# Antibody Fv design against a Verrucomicrobiota acylphosphatase

The starting design is an antibody Fv set against a helical face of an acylphosphatase from Verrucomicrobiota. All structures and outcomes here are computer predictions from a modelled interface, not measurements.

Target: MNRKELRIIYIGSVQGVGFRWTVKRLSCGYEVVGTIRNLPDGTVELVVQGKQSELEEFAQAIRDSGLGPHIRDEQISWSPIPQSSEEGWHEKCYKTFEIV

Starting design: VH: DVQLQESGPSLVKPSQTLSLTCSVTGDFIGLNIWSWIRKFPGNRLEYMGYVFNNGRAHYNPSLKSRISITRDTSKNQYYLDLNSVTTEDTATYYCANDLRPYWGQGTLVTVSA VL: DIVLTQSPATLSVTPGNSVSLSCRASQSIGEALHWYQQKSHESPRLLIKYADVLESGIPSRFRGRGRGTRFRLSINSVETEDFGMYFCQQIEGKIYTFGGGTKLEIK

The two are predicted to dock like this:
């Protein structure tokens, strides 16, 4: 019942450095579902759902990884879970997580 | 520079538990993802499992309940325990950083009566 | 499990010639593939990450390409130091898997 959606836009030298693959790998250690994608403006978008404490720990793991030096700024927003997304998301990380 | 070094027995008898230690210098083991990989005679590589920065671990299903990967952040070490070994577990065992390509030098473990 | 099939198993080449090694995945893995080199008595060394990105410090004669299920590692003008084993590794799955390897040896 305390599930949230966390959206982060990563700004910096974040494309072309393995950002999406590193985040996908880290997500396997957390109870989260979501997407990570490159945006046309050179930023990276993370959209992730789970318990707020898991999402906060996951976001901190990303900063503490080798990705941290590439991140100049983060635009962070929290929102309620969209009604249609929870049942359609797969908790498994190894098959489907990197899209676009 | 990050350095990883495997240590433990080079000979283990069948049915015993194989226990190895990876000692890490130049990086804090409480961050990143740390794995065990083995190379069998005949050059086949097998990814055994890994432990996350939060202490959770994931294992290759082929090893099922025989494997345990744990860590001790105060010693900057992580460990492999492989139960009920057979001669088919004879291999060179490597510890590695999962997110950055640092591998230990490897340690040959022979399982023999 | 994602199975990686490498071919050929052994490739004999005269130094100075170019070669191409193949890795085929049992299902699409996008670009989630690394290439490693392992010489005798050494640990594996990352050459190519994410199918086509050259790792820092690796000579430009190494080139990766491919996506989906078919991947290749090219070595232009093979040098004597290049002989050894080459492995592909998929990083799409929760547990990584390796191909069976290609042995590059002197002709």
């Amino acid at each position: 019942m305390n599930r949230k959606e966390l959206r982060i836009i990563y700004i910096g030298s974040v494309q072309g450095v393995g950002f999406r693959w590193t985040v996908k790998r880290l997500s396997c250690g957390y109870e989260v579902v979501g997407t990570i994608r490159n945006l046309p403006d050179g930023t990276v978008e993370l959209v992730v759902q789970g318990k707020q404490s898991e999402l906060e720990e996951f976001a901190q793991a990303i900063r503490d990884s080798g990705l941290g030096p590439h991140i100049r700024d983060e635009q962070i927003s929290w929102s309620p879970i969209p009604q249609s997304s929870e049942e359609g998301w797969h908790e498994k990380c190894y098959k489907t997580f990197e899209i676009v | 520079d990050v350095q990883l070094q495997e240590s433990g027995p080079s000979l283990v008898k069948p049915s015993q538990t194989l226990s190895l230690t990876c000692s890490v210098t130049g990086d804090f083991i409480g961050l990143n993802i740390w794995s065990w990989i083995r190379k069998f005679p005949g050059n086949r590589l097998e990814y055994m499992g890994y432990v996350f920065n939060n202490g959770r671990a994931h294992y290759n299903p082929s090893l099922k309940s025989r494997i345990s990967i744990t860590r001790d952040t105060s010693k900057n070490q992580y460990y492999l325990d492989l139960n009920s070994v057979t001669t088919e577990d004879t291999a060179t065992y490597y510890c590695a950083n999962d997110l950055r390509p640092y591998w230990g030098q490897g340690t040959l473990v022979t399982v023999s009566a | 499990d994602i199975v990686l099939t490498q071919s050929p198993a052994t490739l004999s080449v005269t130094p100075g010639n170019s070669v191409s090694l193949s890795c085929r995945a049992s299902q699409s893995i996008g670009e989630a593939l690394h290439w490693y080199q392992q010489k005798s008595h050494e640990s594996p060394r990352l050459l190519i990450k994410y199918a086509d990105v050259l790792e820092s410090g690796i000579p430009s004669r190494f080139r990766g390409r491919g996506r989906g299920t078919r991947f290749r590692l090219s070595i232009n003008s093979v040098e004597t130091e290049d002989f050894g084993m080459y492995f592909c590794q998929q990083i799409e799955g929760k547990i990584y898997t390796f191909g069976g390897g290609t042995k590059l040896e002197i002709k």

Numbering runs sequentially along each chain. Binder residues are labelled VH or VL; unlabelled residues are the target's.

Target Arg25 sits centrally, forming a salt bridge with VH Asp98 and hydrogen bonds with VH Tyr47, VH Tyr50 and VL Tyr96. On one side, CDR-H2 lies along Cys28 to Tyr30 and reaches Glu54. On the other, VL covers Trp21 and pairs with Lys24.

## Round 1

VH Asn54Leu, VH Arg56Lys and VL Ile91Thr make predicted affinity much lower. VH Asn54 and VH Arg56 originally hydrogen-bond to the Gly29 backbone, and the arginine also pairs with Glu54. Leucine's side chain cannot hydrogen-bond, but the variant has no reliable placement, so the cause is uncertain.

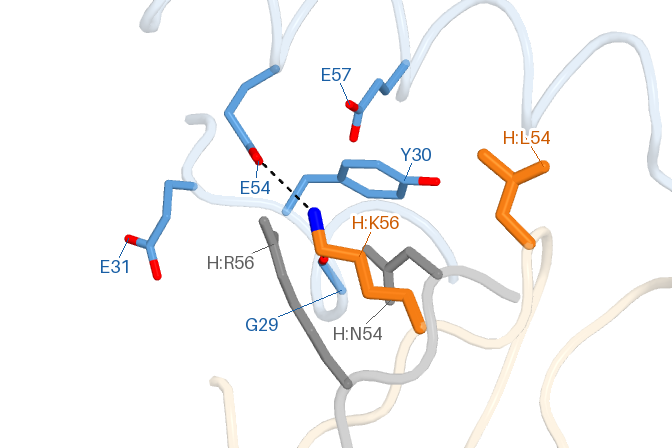
VH Arg56Lys and VH Asn54Leu near target Gly29, Tyr30 and Glu54, with old side chains gray, new ones orange and target residues blue. Throughout, dashed lines are the polar contacts of just the one model drawn; the discussion ignores those that don't recur across predictions.

## Round 2

With VH Arg56Lys and VL Ala32Pro, the modelled interaction gets weaker. The proline meets Trp21 as alanine does, but lysine loses the Gly29 hydrogen bond and Glu54 salt bridge. Charge alone seems insufficient: arginine's broad guanidinium group can span partners that a single amine cannot.

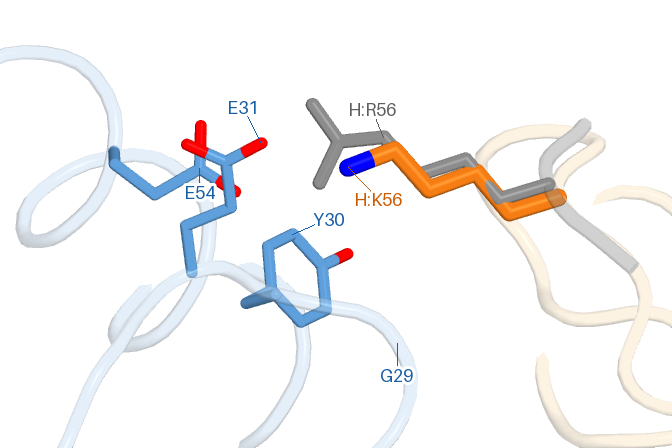
VH Arg56Lys beside target Gly29, Glu31 and Glu54.

## Round 3

Pairing VH Tyr50Glu with VH Arg56Lys is expected to hurt. Glutamate trades tyrosine's hydrogen bond and ring contact with Arg25 for a salt bridge. Lysine again gives up the arginine's bonds, and CDR-L3 loses backbone hydrogen bonds to Lys24 and Arg25. The new charge pair apparently cannot compensate.

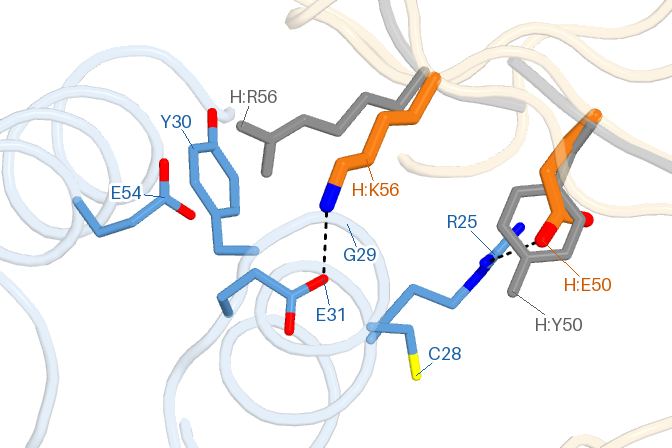
VH Arg56Lys and VH Tyr50Glu with target Arg25, Gly29 and Glu54.

## Round 4

Predicted affinity is higher with VH Ile33Pro, VH Leu99Ile and VL Val53Ile. Both new VH residues stay against Arg25 but withdraw from Leu26, while VH Tyr50 gains contact with Cys28. VL Ile53 has no consistent partner. These contacts hardly explain the gain, though proline may stiffen CDR-H1. All three edits carry forward into the best design so far.

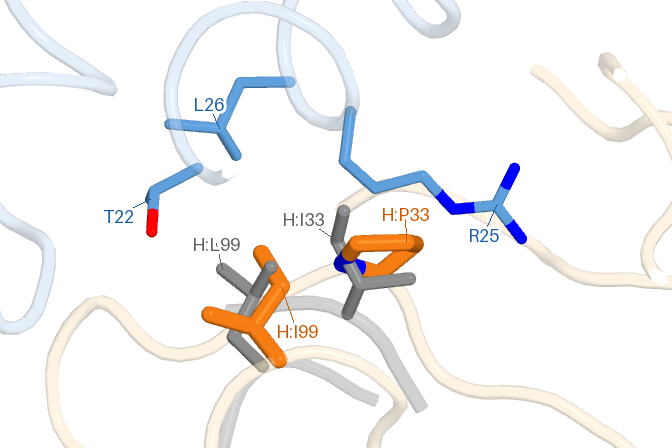
VH Leu99Ile and VH Ile33Pro against target Thr22, Arg25 and Leu26.

## Round 5

VH Ile99His, VL Tyr50Val and VL Tyr96Asp lower predicted affinity. Histidine keeps the Thr22 contact but leaves Arg25, and valine offers Trp21 less surface than tyrosine. Aspartate replaces another tyrosine's hold on Arg25 with a salt bridge. As in round 3, Arg25 may need enclosing more than it needs extra negative charge.

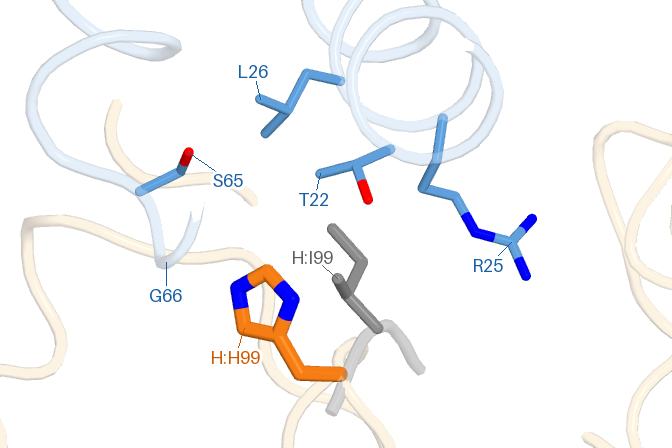
VH Ile99His near target Thr22, Arg25 and Leu26.

## Round 6

VH Gly30Lys with VH Asn32Asp leaves predicted affinity about level. Where glycine only grazes Asp64, lysine lies against it and forms a salt bridge; VH position 32 stays marginal to Leu26. Water may blunt a charge pair at the rim. Neither edit is kept.

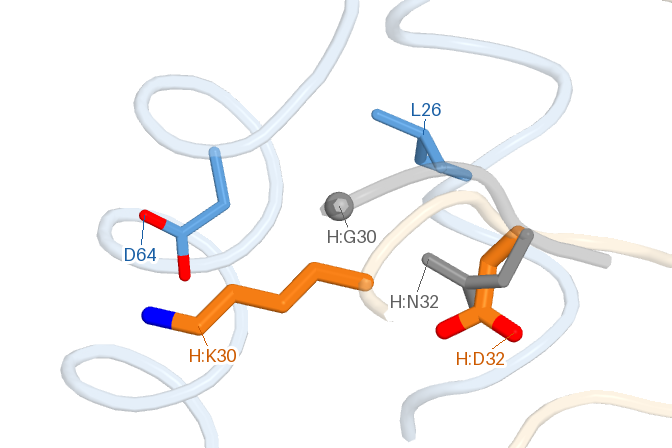
VH Gly30Lys and VH Asn32Asp with target Leu26 and Asp64.

## Round 7

The modelled interaction is far weaker after VH Asn32Tyr, VH Arg56His and VL Tyr50Arg. No dependable complex emerges. Histidine is probably too short to bridge Gly29 and Glu54, VL loses a ring beside Trp21, and VH Tyr32 adds bulk near Leu26. Any of these could contribute.

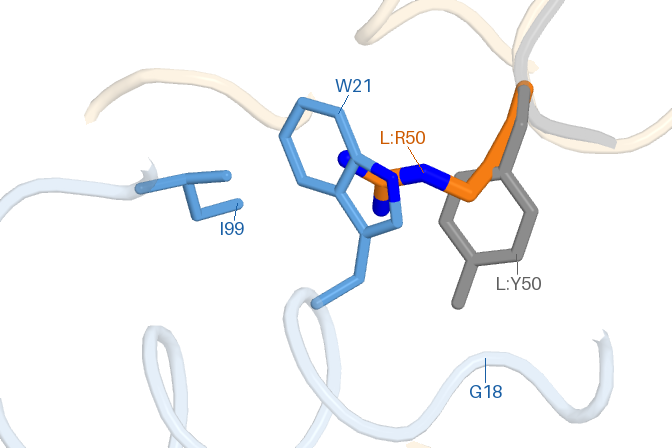
VL Tyr50Arg, overlaid on the earlier design's pose, near target Gly18 and Trp21.

## Round 8

VH Asn54Ile, VH Arg56Met and VL Glu92Lys are expected to hurt badly. The pose is again unresolved, but neither hydrophobic side chain can donate a hydrogen bond to Gly29. Methionine cannot form the salt bridge with Glu54, and VL Lys92 puts a positive charge where glutamate attracts Lys24.

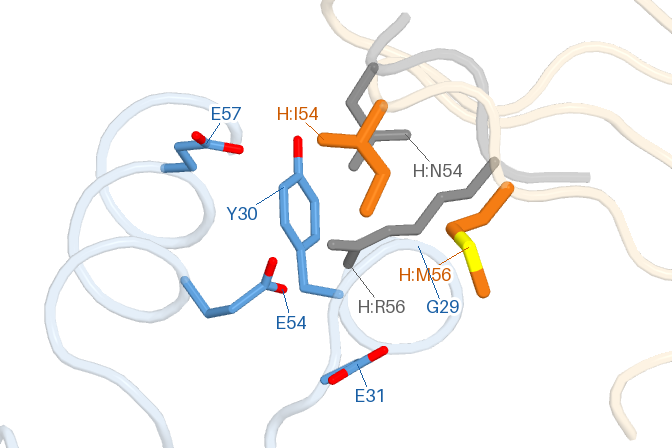
VH Arg56Met and VH Asn54Ile, overlaid on the earlier design's pose, near target Gly29 and Glu54.

## Round 9

Little changes in predicted affinity with VH Gly30Pro, VL Glu92Leu and VL Tyr96Trp. Proline reaches Asp64, leucine exchanges the Lys24 salt bridge for contact with Trp21, and tryptophan covers Arg25 without tyrosine's hydrogen bond. Added nonpolar contact may offset the polar losses. The round 4 design stays.

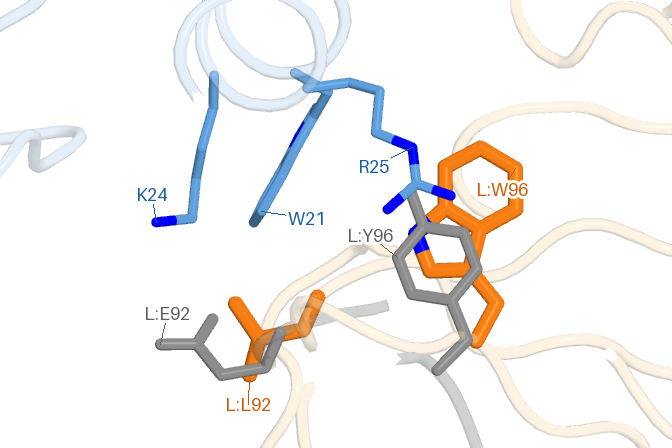
VL Glu92Leu and VL Tyr96Trp with target Trp21, Lys24 and Arg25.

## Round 10

Together, VH Gly30Lys, VH Pro33Gly and VH His58Tyr weaken the modelled interaction. None of the new residues holds a lasting contact. Proline's contact with Arg25 and histidine's hydrogen bond to the Cys28 backbone both disappear, and glycine may also loosen CDR-H1.

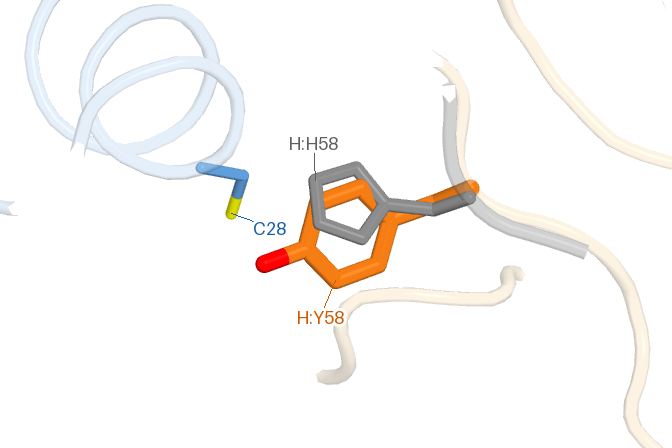
VH His58Tyr beside target Cys28.

## Round 11

VH Ile29Val, VH Tyr50Ile and VH Asn54His are expected to make little difference, and are not kept. Valine drops a faint Asp64 contact, isoleucine only brushes Arg25 where tyrosine bonds to it, and histidine loses the Gly29 hydrogen bond. The contacts leave this tolerance unexplained, but neither VH Tyr50 nor VH Asn54 appears indispensable.

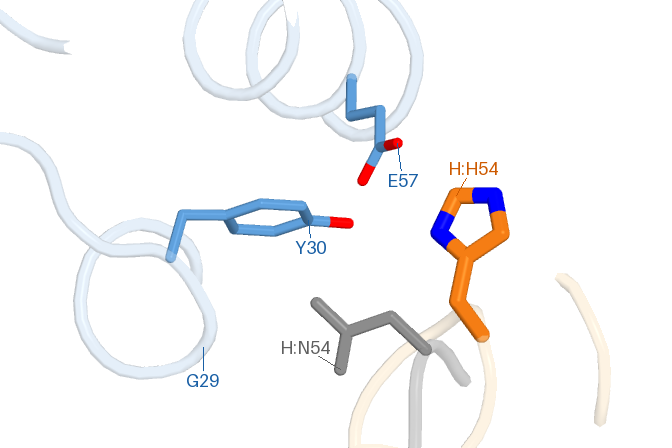
VH Asn54His near target Gly29, Tyr30 and Glu57.

## Round 12

Predicted affinity holds roughly steady with VH Gly30Lys, VL Glu92Asp and VL Gly93Lys. Aspartate preserves the Lys24 salt bridge and adds a backbone hydrogen bond. VH Lys30 meets Asp64, VL position 93 remains peripheral to Arg25, and VH Tyr50 loses its hydrogen bond there. The edits are dropped.

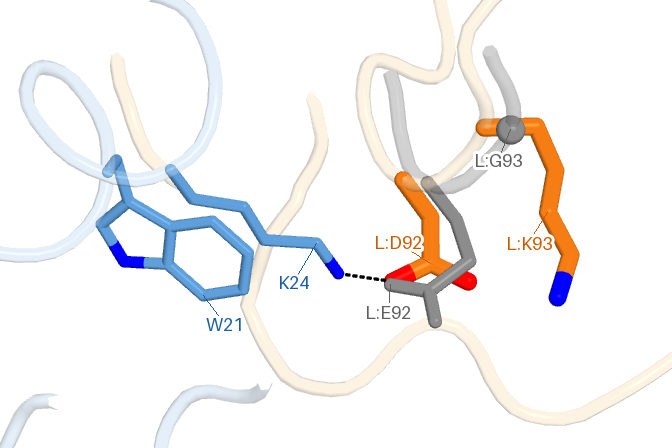
VL Glu92Asp and VL Gly93Lys near target Trp21 and Lys24.

## Round 13

VL Tyr50Gly and VL Tyr96Trp bring a large fall in predicted affinity. Glycine leaves almost nothing against Trp21, while tryptophan again covers Arg25 without hydrogen-bonding. Since that tryptophan is tolerated in round 9, losing the VL Tyr50 ring is the likelier cause, although the accompanying edits differ.

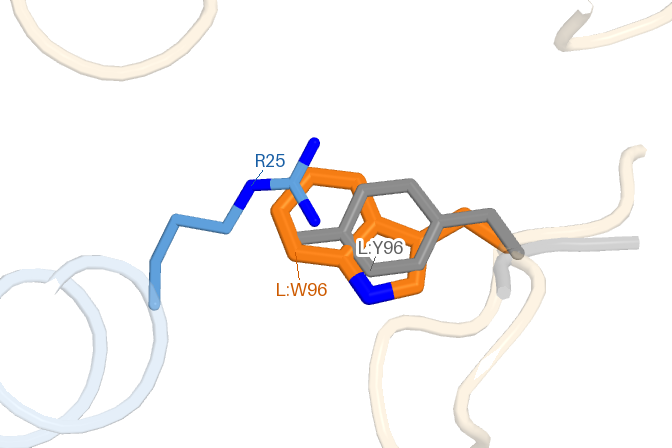
VL Tyr96Trp against target Arg25.

## Round 14

With VH Asn54Met, VL Lys94Glu and VL Tyr96Lys, the modelled interaction gets much weaker. The Fv shifts, and methionine loses the Gly29 bond. VL position 94 still binds Arg25 through a backbone hydrogen bond. VL Lys96, however, replaces a hydrogen-bonding ring with positive charge beside Arg25, making repulsion a plausible contributor.

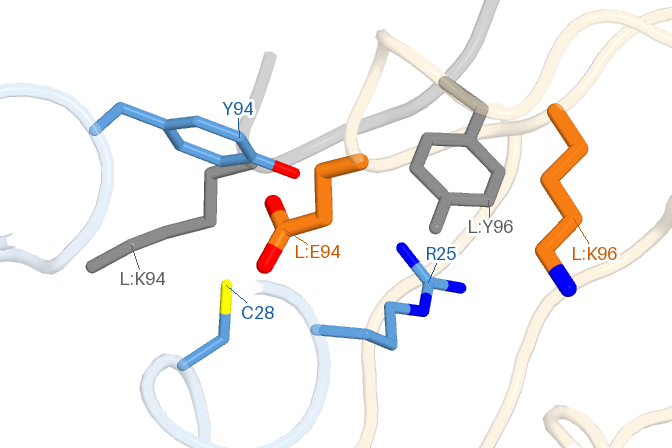
VL Lys94Glu and VL Tyr96Lys near target Arg25 and Cys28.

## Round 15

VH Gly30Lys plus VL Ile91Val is expected to help. Lysine rests against Asp64, while valine gives up a slight Trp21 contact. Elsewhere, VH Phe52 gains Tyr30, VL Tyr50 gains Gly18 and VL Ile53 gains Gly16, though VH Pro33 and VH Tyr50 loosen their hold on Arg25. The lysine brings no gain in earlier combinations, so valine may let the Fv settle differently, but neither edit is tested alone. Both join the best design so far.

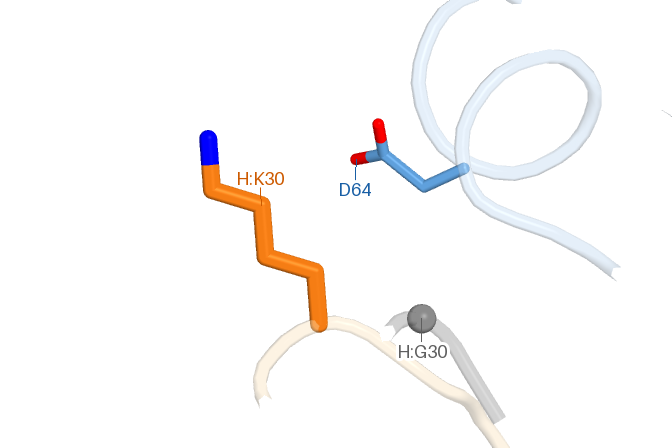
VH Gly30Lys beside target Asp64.

## Round 16

Predicted affinity is lower with VH Asn54Thr, VH Ile99Trp and VL Glu31Ile. Threonine keeps the Gly29 bond, tryptophan retains contact with Thr22, Arg25 and Leu26, and VL Ile31 meets Trp21 more fully than glutamate. Yet the recently gained VH Phe52 and VL Ile53 contacts vanish, as does VL Gly93's backbone bond to Arg25. The bulky tryptophan may displace its surroundings.

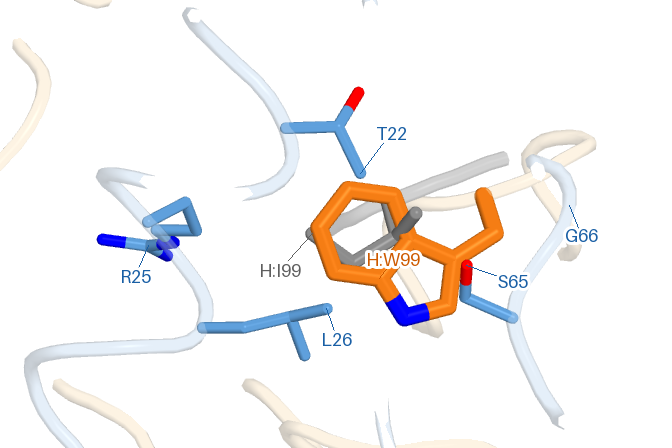
VH Ile99Trp against target Thr22, Arg25 and Leu26.

## Round 17

VH Pro101Gly, VL Ile29Val and VL Glu92Asp leave the modelled interaction essentially unchanged. VH position 101 remains out of steady contact, and VL position 29 still only skims Trp21. Aspartate keeps the Lys24 salt bridge, exchanging Trp21 contact for a backbone hydrogen bond. None is carried forward.

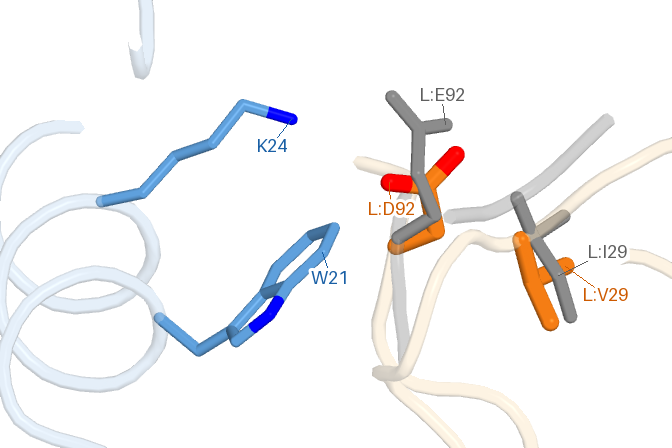
VL Glu92Asp and VL Ile29Val near target Trp21 and Lys24.

## The resulting design

The overall best comes from round 15 and carries VH Gly30Lys, VH Ile33Pro, VH Leu99Ile, VL Val53Ile and VL Ile91Val. Its interface is confidently modelled, and its predicted affinity is much higher than the starting design's.

Final design: VH: DVQLQESGPSLVKPSQTLSLTCSVTGDFIKLNPWSWIRKFPGNRLEYMGYVFNNGRAHYNPSLKSRISITRDTSKNQYYLDLNSVTTEDTATYYCANDIRPYWGQGTLVTVSA VL: DIVLTQSPATLSVTPGNSVSLSCRASQSIGEALHWYQQKSHESPRLLIKYADILESGIPSRFRGRGRGTRFRLSINSVETEDFGMYFCQQVEGKIYTFGGGTKLEIK

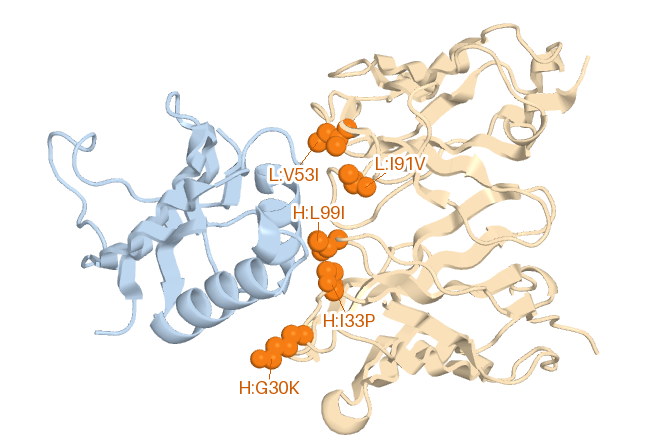
The whole final complex, with the target pale blue, the binder pale orange and side chains that differ from the start as orange spheres.

## What the target wants

Because edits come in groups, individual preferences are inferences. Around target Arg25, the predictions favor the charge of VH Asp98, the hydroxyl of VH Tyr47, an aromatic ring at VL 96 and a moderate aliphatic side chain at VH 99. Additional charges beside Arg25, of either sign, accompany lower predicted affinity.

Target Gly29 and Glu54 are best served by VH Arg56, with VH Phe52 covering the neighboring loop. Target Trp21 favors the ring of VL Tyr50. Every variant replacing VH Arg56 or VL Tyr50 is predicted to bind more weakly.

There is more freedom at VH 50, at VH 30 beside Asp64, and at VL 92, where either acid or leucine is tolerated. The predictions favor keeping VH 54 polar, avoiding lysine opposite Lys24, and avoiding glycine where a side chain supports Trp21 or Arg25.